# Fitting an antibody Fv to the helices and loops of an XRE regulator

The surface covered here belongs to an XRE family transcriptional regulator from Cyanophyceae. It spans helices and adjoining loops and is largely polar, with glutamine, serine and threonine set among valine, tyrosine and basic residues.

Target sequence: MLMDVVRQIKVTIPDLSQKIKEAREKDGRSVQVLATSAGISTAYWYQIEQEKRQWISEETLRGIEQALGLDLGVRFDD

Starting Fv: VH: QVQLVQSGAEVKKPGASVKVSCKASGYTFTDHEINWMRQAPGQGLEWMGWILTGFDSTKYADKFQGRVTFTLDTSISTAYMELSRLRSDDTAVYYCARLDLGEHGEAYWGQGTLVTVSS VL: DVVMTQSPLSLPVTLGQPASISCRSSQSLLVNNRLNFLHWYLQKPGQSPQLLIYKASNRASGVPDRFSGSGSGTDFTLKISRVEAEDVGVYYCMQSYYEPLTFGQGTKLEIK

The predicted pose of the binder on its target:
Amino acid sequence: MLMDVVRQIKVTIPDLSQKIKEAREKDGRSVQVLATSAGISTAYWYQIEQEKRQWISEETLRGIEQALGLDLGVRFDD
Amino acid sequence: QVQLVQSGAEVKKPGASVKVSCKASGYTFTDHEINWMRQAPGQGLEWMGWILTGFDSTKYADKFQGRVTFTLDTSISTAYMELSRLRSDDTAVYYCARLDLGEHGEAYWGQGTLVTVSS
Amino acid sequence: DVVMTQSPLSLPVTLGQPASISCRSSQSLLVNNRLNFLHWYLQKPGQSPQLLIYKASNRASGVPDRFSGSGSGTDFTLKISRVEAEDVGVYYCMQSYYEPLTFGQGTKLEIK
Repeated sequence: MLMDVVRQIKVTIPDLSQKIKEAREKDGRSVQVLATSAGISTAYWYQIEQEKRQWISEETLRGIEQALGLDLGVRFDD
Repeated sequence: QVQLVQSGAEVKKPGASVKVSCKASGYTFTDHEINWMRQAPGQGLEWMGWILTGFDSTKYADKFQGRVTFTLDTSISTAYMELSRLRSDDTAVYYCARLDLGEHGEAYWGQGTLVTVSS
Repeated sequence: DVVMTQSPLSLPVTLGQPASISCRSSQSLLVNNRLNFLHWYLQKPGQSPQLLIYKASNRASGVPDRFSGSGSGTDFTLKISRVEAEDVGVYYCMQSYYEPLTFGQGTKLEIK
């Protein structure tokens, strides 16, 4: 049986929560629609905007980007 | 049980202000927005905006921008709506509501607060 | 703003008969090709609005199964299979797709 060893990589993005909030405010659609499109709850979307989460997954970030129709500029360099 | 209980009816003169309270119970107050609507006598419903129970986030409908202010007292799970420079066509029943219609359909409305603006 | 148009505005119905209310939106309310952010409320005389149907076709908790919703995009229908005395009031459709949230004009259901 093979054993995998895993290391997590975190990327710190200045003002990500504010960028998401500003994009939502310009969008005109309700947060309920945006969160549904991103595959997350409205409560979770608000928590992200309010910086109540220490981190979010790449999947969540890409869902938010897809919902807003934009690139938030987050890259995982290697 | 989720419940929103509003302050009592108010009679005001034109030019005055009114502040309506909305006390929430039965849920985590800080995780939800509170919407405000009004209904003039014999008329339909009109959305005034919302406040996210986080202190810095509000949305006001354009019609009310500059006259309405939403605030919170999270220590007592209470939202407030203040409408200034009242005029006779502001006579209405004012409602607060928690509207969670995206994932699981839940809507909780306060009992309404009649504000009468008499000239 | 999204304009919501209800028809009819006045709906007299004989007890036990079906009723149908139409709601048309000036813009599509469809998300992910399956979810419509269109909701139905009943406001009984002297009461706050109560949710009947959310996202076009989902019955809210405690709502009798004689209420059903259908439609997609811009055209929506609320049906009551057999009207009861307690169904009297004003029915509103509401969209939550765009801000500002907007309501139809209301349909007053009365027993004749």

Numbering runs sequentially along each chain, and binder residues are marked VH or VL. All structures and binding effects are computed, with none tested by experiment. Each trial edits the baseline, the best design so far, and is compared with it.

## Trial 1: VH S57I

With VH S57I, in CDR-H2, the Fv is predicted to bind better. The starting design cannot be placed reliably on the target, whereas the variant rests its isoleucine against target Q50. The larger, nonpolar side chain plausibly suits the glutamine's methylene groups. This variant becomes the baseline.

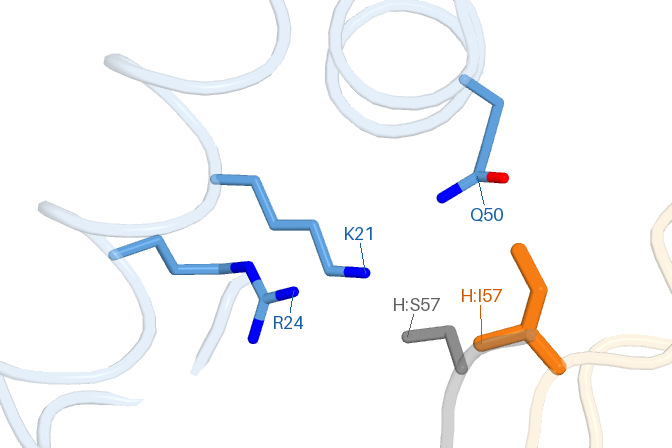
VH S57I with target K21, R24 and Q50, showing the old side chain in gray, the new in orange and target residues in blue. Throughout, dashed lines are the polar contacts of just the one model drawn; only those that persist from model to model count as bonds in the text.

## Trial 2: VL S96K

VL S96K, in CDR-L3, improves predicted binding and is carried forward. The backbone hydrogen bond to target S30 persists, and lysine reaches far enough to lie against target Q32. Elsewhere, VH E33 gains a hydrogen bond to target Y46, the VH G102 backbone bonds to target Q32, and VH E103 meets target S41. The longer side chain may help seat both domains.

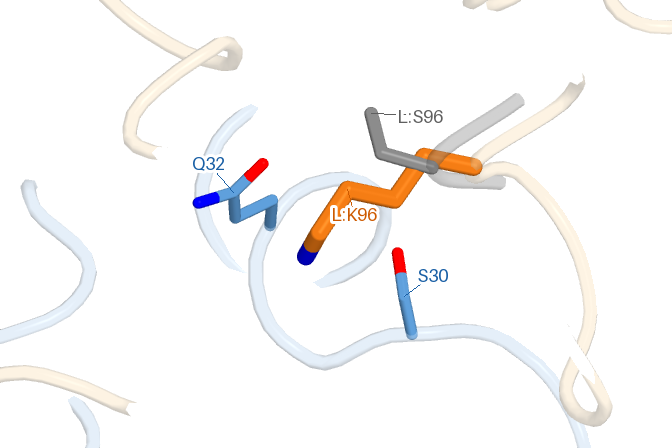
VL S96K with target S30 and Q32.

## Trial 3: VH F55V

The CDR-H2 edit VH F55V leaves predicted binding about the same, so the baseline stands. Phenylalanine touches target Q50 and K52, while valine reaches only the glutamine. VH I57 also loses target Q50, but VH D31 forms a salt bridge with target K52, which may offset the lost packing.

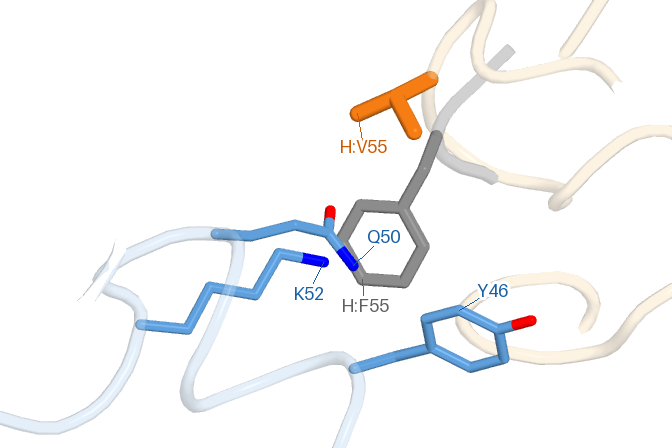
VH F55V with target Y46, Q50 and K52.

## Trial 4: VH L101H

A variant carrying VH L101H, in CDR-H3, is predicted to bind worse and is set aside. Both side chains merely graze target Q32. VH F55 gains contact with target Y46 and Q47, but the VH G102 backbone loses its bond to target Q32, suggesting that the more polar ring disturbs the loop.

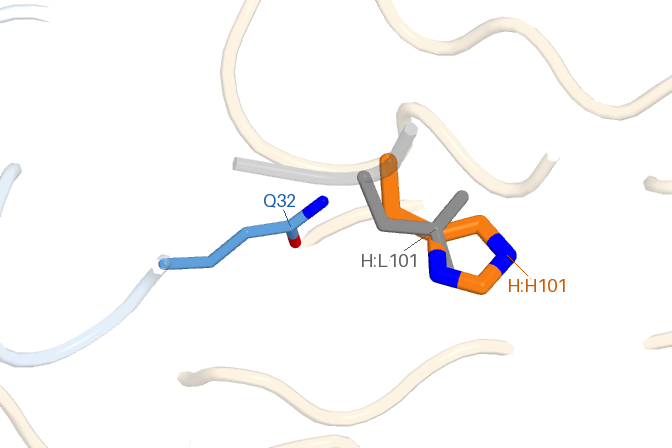
VH L101H with target Q32.

## Trial 5: VH L99M

Predicted binding is far worse with VH L99M, also in CDR-H3, and leucine stays. Either residue bonds to target Q32 through its backbone. Although VH F55 picks up target Y46 and Q47, the VH contacts gained in trial 2 disappear. Branched leucine may support the loop in a way that flexible methionine cannot.

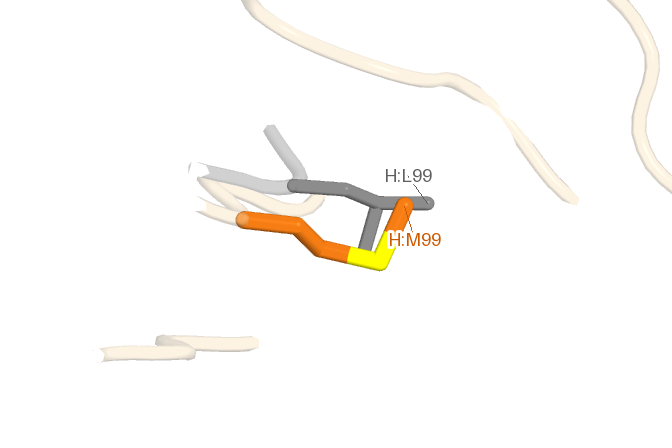
VH L99M, with no target residue near enough to draw.

## Trial 6: VL K96G

VL K96G gives an Fv that is predicted to bind far worse. Lysine, which is retained, contacts target S30 through its backbone and lies against target Q32. With glycine, no dependable binding arrangement emerges. Removing the side chain probably costs packing and also loosens CDR-L3.

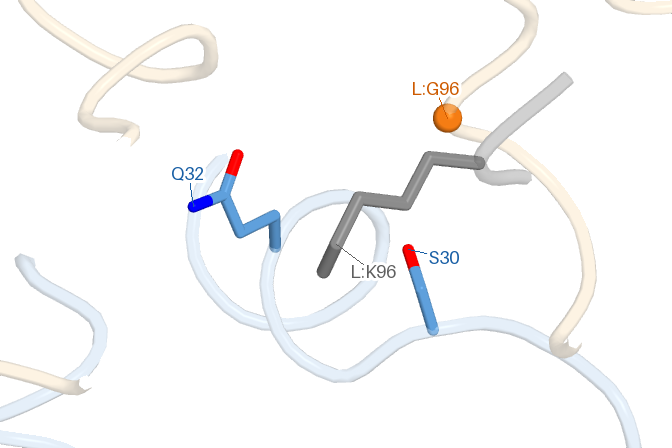
VL K96G with target S30 and Q32.

## Trial 7: VH E33V

The CDR-H1 variant VH E33V is predicted to bind far worse and is dropped. Glutamate can accept a hydrogen bond from the hydroxyl of target Y46, as it does in the baseline. Valine's short hydrocarbon side chain cannot, which may explain why the Fv's placement becomes uncertain.

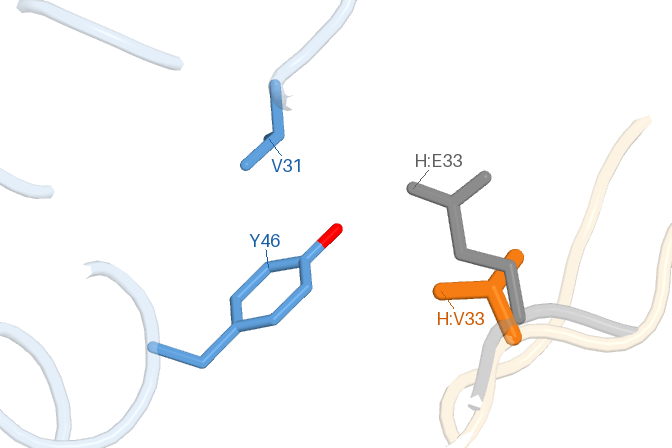
VH E33V laid onto the baseline pose, with target V31 and Y46.

## Trial 8: VL Y97W

With VL Y97W, in CDR-L3, predicted binding is far worse, so tyrosine remains. It lies against target R29 and V33 while its backbone pairs with that of target S30. The tryptophan variant has no reliably modelled position, perhaps because the fused rings are too bulky for this fit.

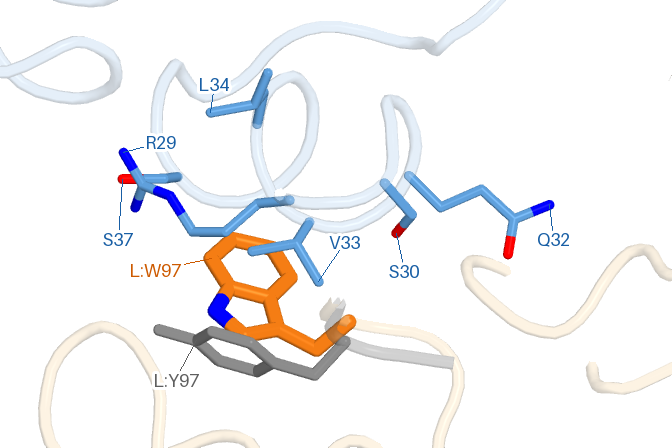
VL Y97W laid onto the baseline pose, with target R29, S30, Q32, V33, L34 and S37.

## Trial 9: VL Y98F

VL Y98F makes no appreciable difference to predicted binding, and the baseline is unchanged. Either ring in this CDR-L3 position rests on target R29, so the hydroxyl appears dispensable. VH E103 loses contact with target S41 at no evident cost.

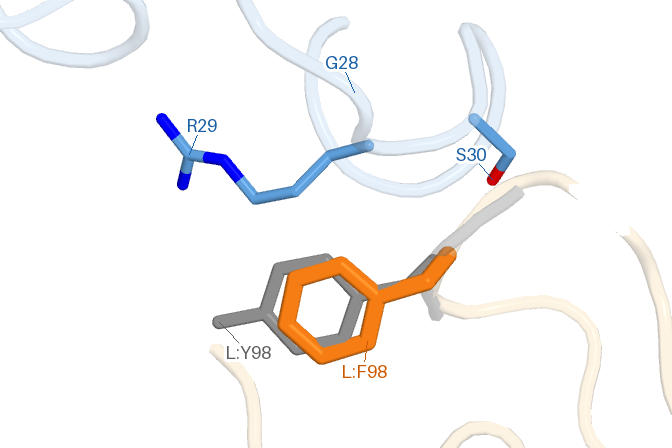
VL Y98F with target G28, R29 and S30.

## Trial 10: VH G102E

The CDR-H3 variant VH G102E is predicted to bind far better and becomes the baseline. Glycine's backbone hydrogen bond to target Q32 gives way to glutamate packing against that residue. The glutamine's other partners change too: VH E33 gains a hydrogen bond to it, VH L99 loses its backbone bond, and VL K96 now engages it by hydrogen bonding instead of packing.

Farther out, VH E103 settles against target T42 and VL V31 against target T36. Glutamate may both fill space and restrain the loop, improving the fit across the site.

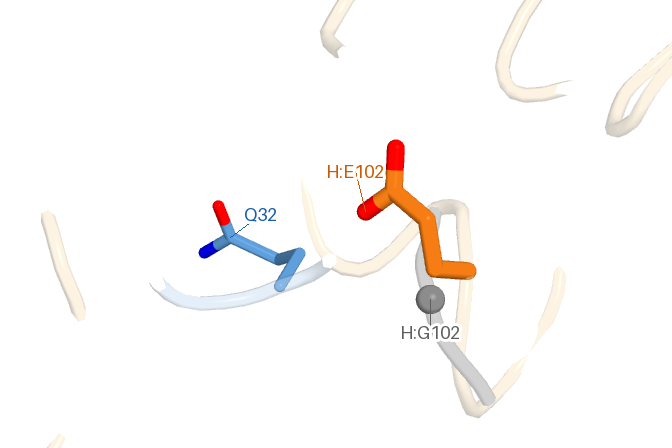
VH G102E with target Q32.

## Trial 11: VH E103T

At the next CDR-H3 position, VH E103T makes predicted binding far worse and is discarded. Glutamate lies along target S41 and T42 and hydrogen-bonds to the latter's backbone. Threonine, probably too short, makes no lasting contact. The bonds from VH E33 to target Y46 and from VL K96 to target Q32 also vanish.

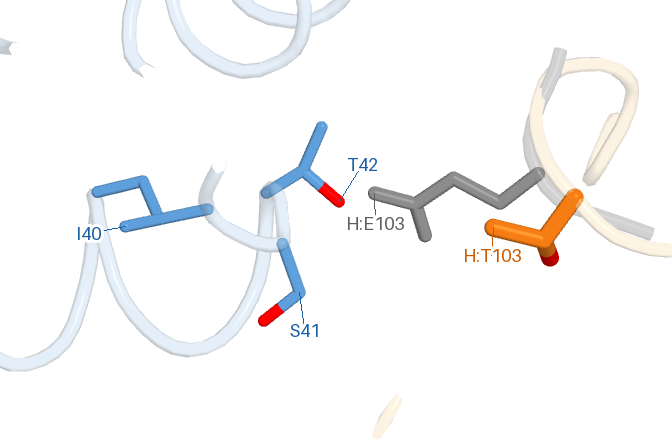
VH E103T with target I40, S41 and T42.

## Trial 12: VH E103R

An Fv with VH E103R is also predicted to bind far worse, so glutamate stays. Arginine only brushes target S41, and the same bonds are lost as with threonine. Length alone therefore seems insufficient. A carboxylate likely suits the backbone NH of target T42, where a helix begins, whereas arginine's side chain is itself a donor.

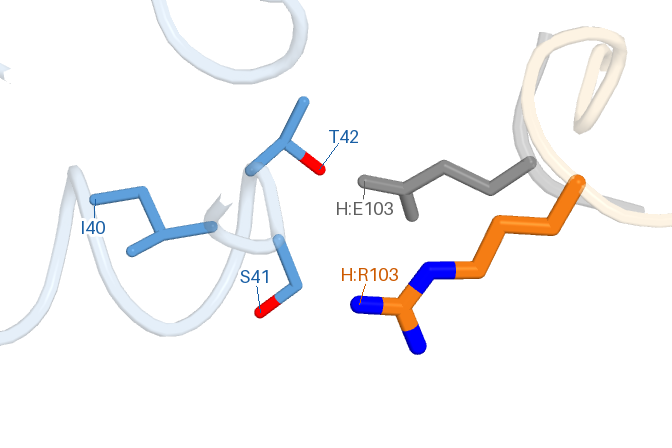
VH E103R with target I40, S41 and T42.

## Trial 13: VL Y97H

VL Y97H yields far worse predicted binding and is not kept. Histidine preserves the packing with target R29 and V33 and the backbone pairing with target S30. However, a further backbone bond to that serine is lost, as is VH E103 packing on target T42. Together with the tryptophan result, this suggests a close match to tyrosine, though the contact changes are modest for so large an effect.

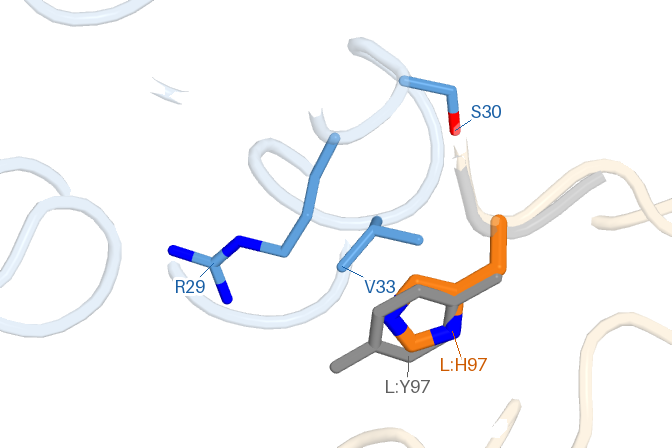
VL Y97H with target R29, S30 and V33.

## Trial 14: VL F37Q

After VL F37Q, in CDR-L1, the Fv is predicted to bind far worse, and the baseline holds. Phenylalanine spans target Q32, V33 and T36, while glutamine keeps only the threonine. The binder shifts, bringing VH W50, L52 and I57 against target T42, A43 and Y46, respectively. Meanwhile VH E33 loses its hydrogen bonds and VH I57 leaves target Q50. The broad aromatic face appears to help orient the Fv.

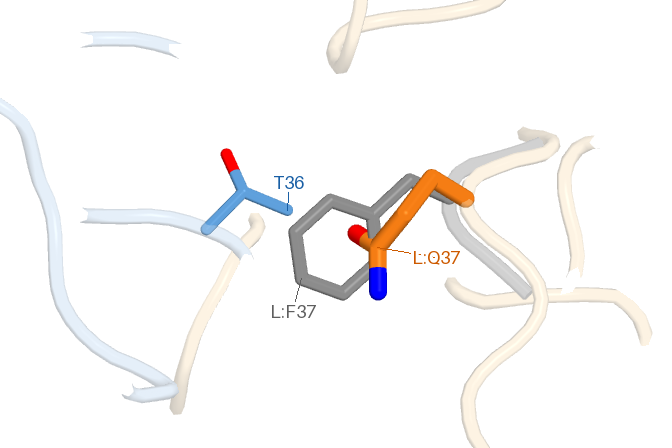
VL F37Q with target T36, the baseline binder laid onto the variant's pose.

## Trial 15: VL E99T

The CDR-L3 variant VL E99T is predicted to bind far worse and is set aside. Both residues pair backbones with target G28 and touch target S30, so local contacts do not explain the result. The losses lie elsewhere: the VH E33 bond to target Y46, the VL K96 bond to target Q32, and VH E103 packing on target T42.

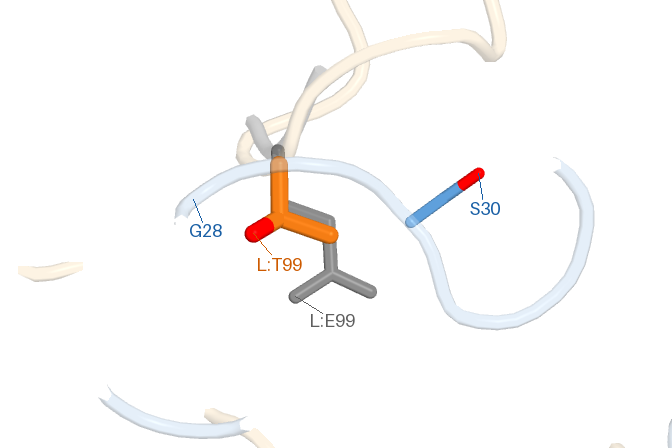
VL E99T with target G28 and S30.

## The design with VH S57I, VH G102E and VL S96K

The best design combines these three edits. It has a confidently modelled interface and is predicted to bind far better than the starting Fv.

Final Fv: VH: QVQLVQSGAEVKKPGASVKVSCKASGYTFTDHEINWMRQAPGQGLEWMGWILTGFDITKYADKFQGRVTFTLDTSISTAYMELSRLRSDDTAVYYCARLDLEEHGEAYWGQGTLVTVSS VL: DVVMTQSPLSLPVTLGQPASISCRSSQSLLVNNRLNFLHWYLQKPGQSPQLLIYKASNRASGVPDRFSGSGSGTDFTLKISRVEAEDVGVYYCMQKYYEPLTFGQGTKLEIK

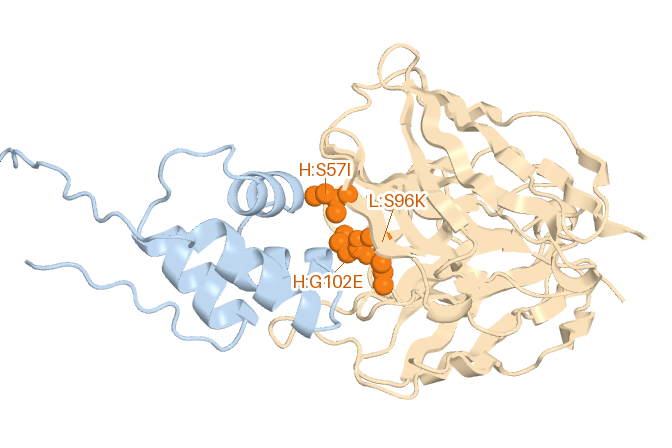
The whole final complex, with the target pale blue, the binder pale orange and the side chains changed from the start as orange spheres.

## What this target wants from a binder

The predictions favor surrounding target Q32 with packing from VH E102 and VL F37 and hydrogen bonds from VH E33 and VL K96. They favor glutamate as an acceptor, at VH 33 for target Y46 and at VH 103 for the backbone of target T42. Along target G28 to S30, the CDR-L3 backbone supplies hydrogen bonds, while VL Y97 covers target R29 and V33. A nonpolar side chain at VH 57 suits target Q50.

The models tolerate valine at VH 55 and phenylalanine at VL 98. They disfavor glycine at VL 96, tryptophan or histidine at VL 97, glutamine at VL 37, and loss of the carboxylate at VH 33 or 103. They also favor keeping VH L99, VH L101 and VL E99, where an edit can preserve local contacts yet disrupt others across the interface.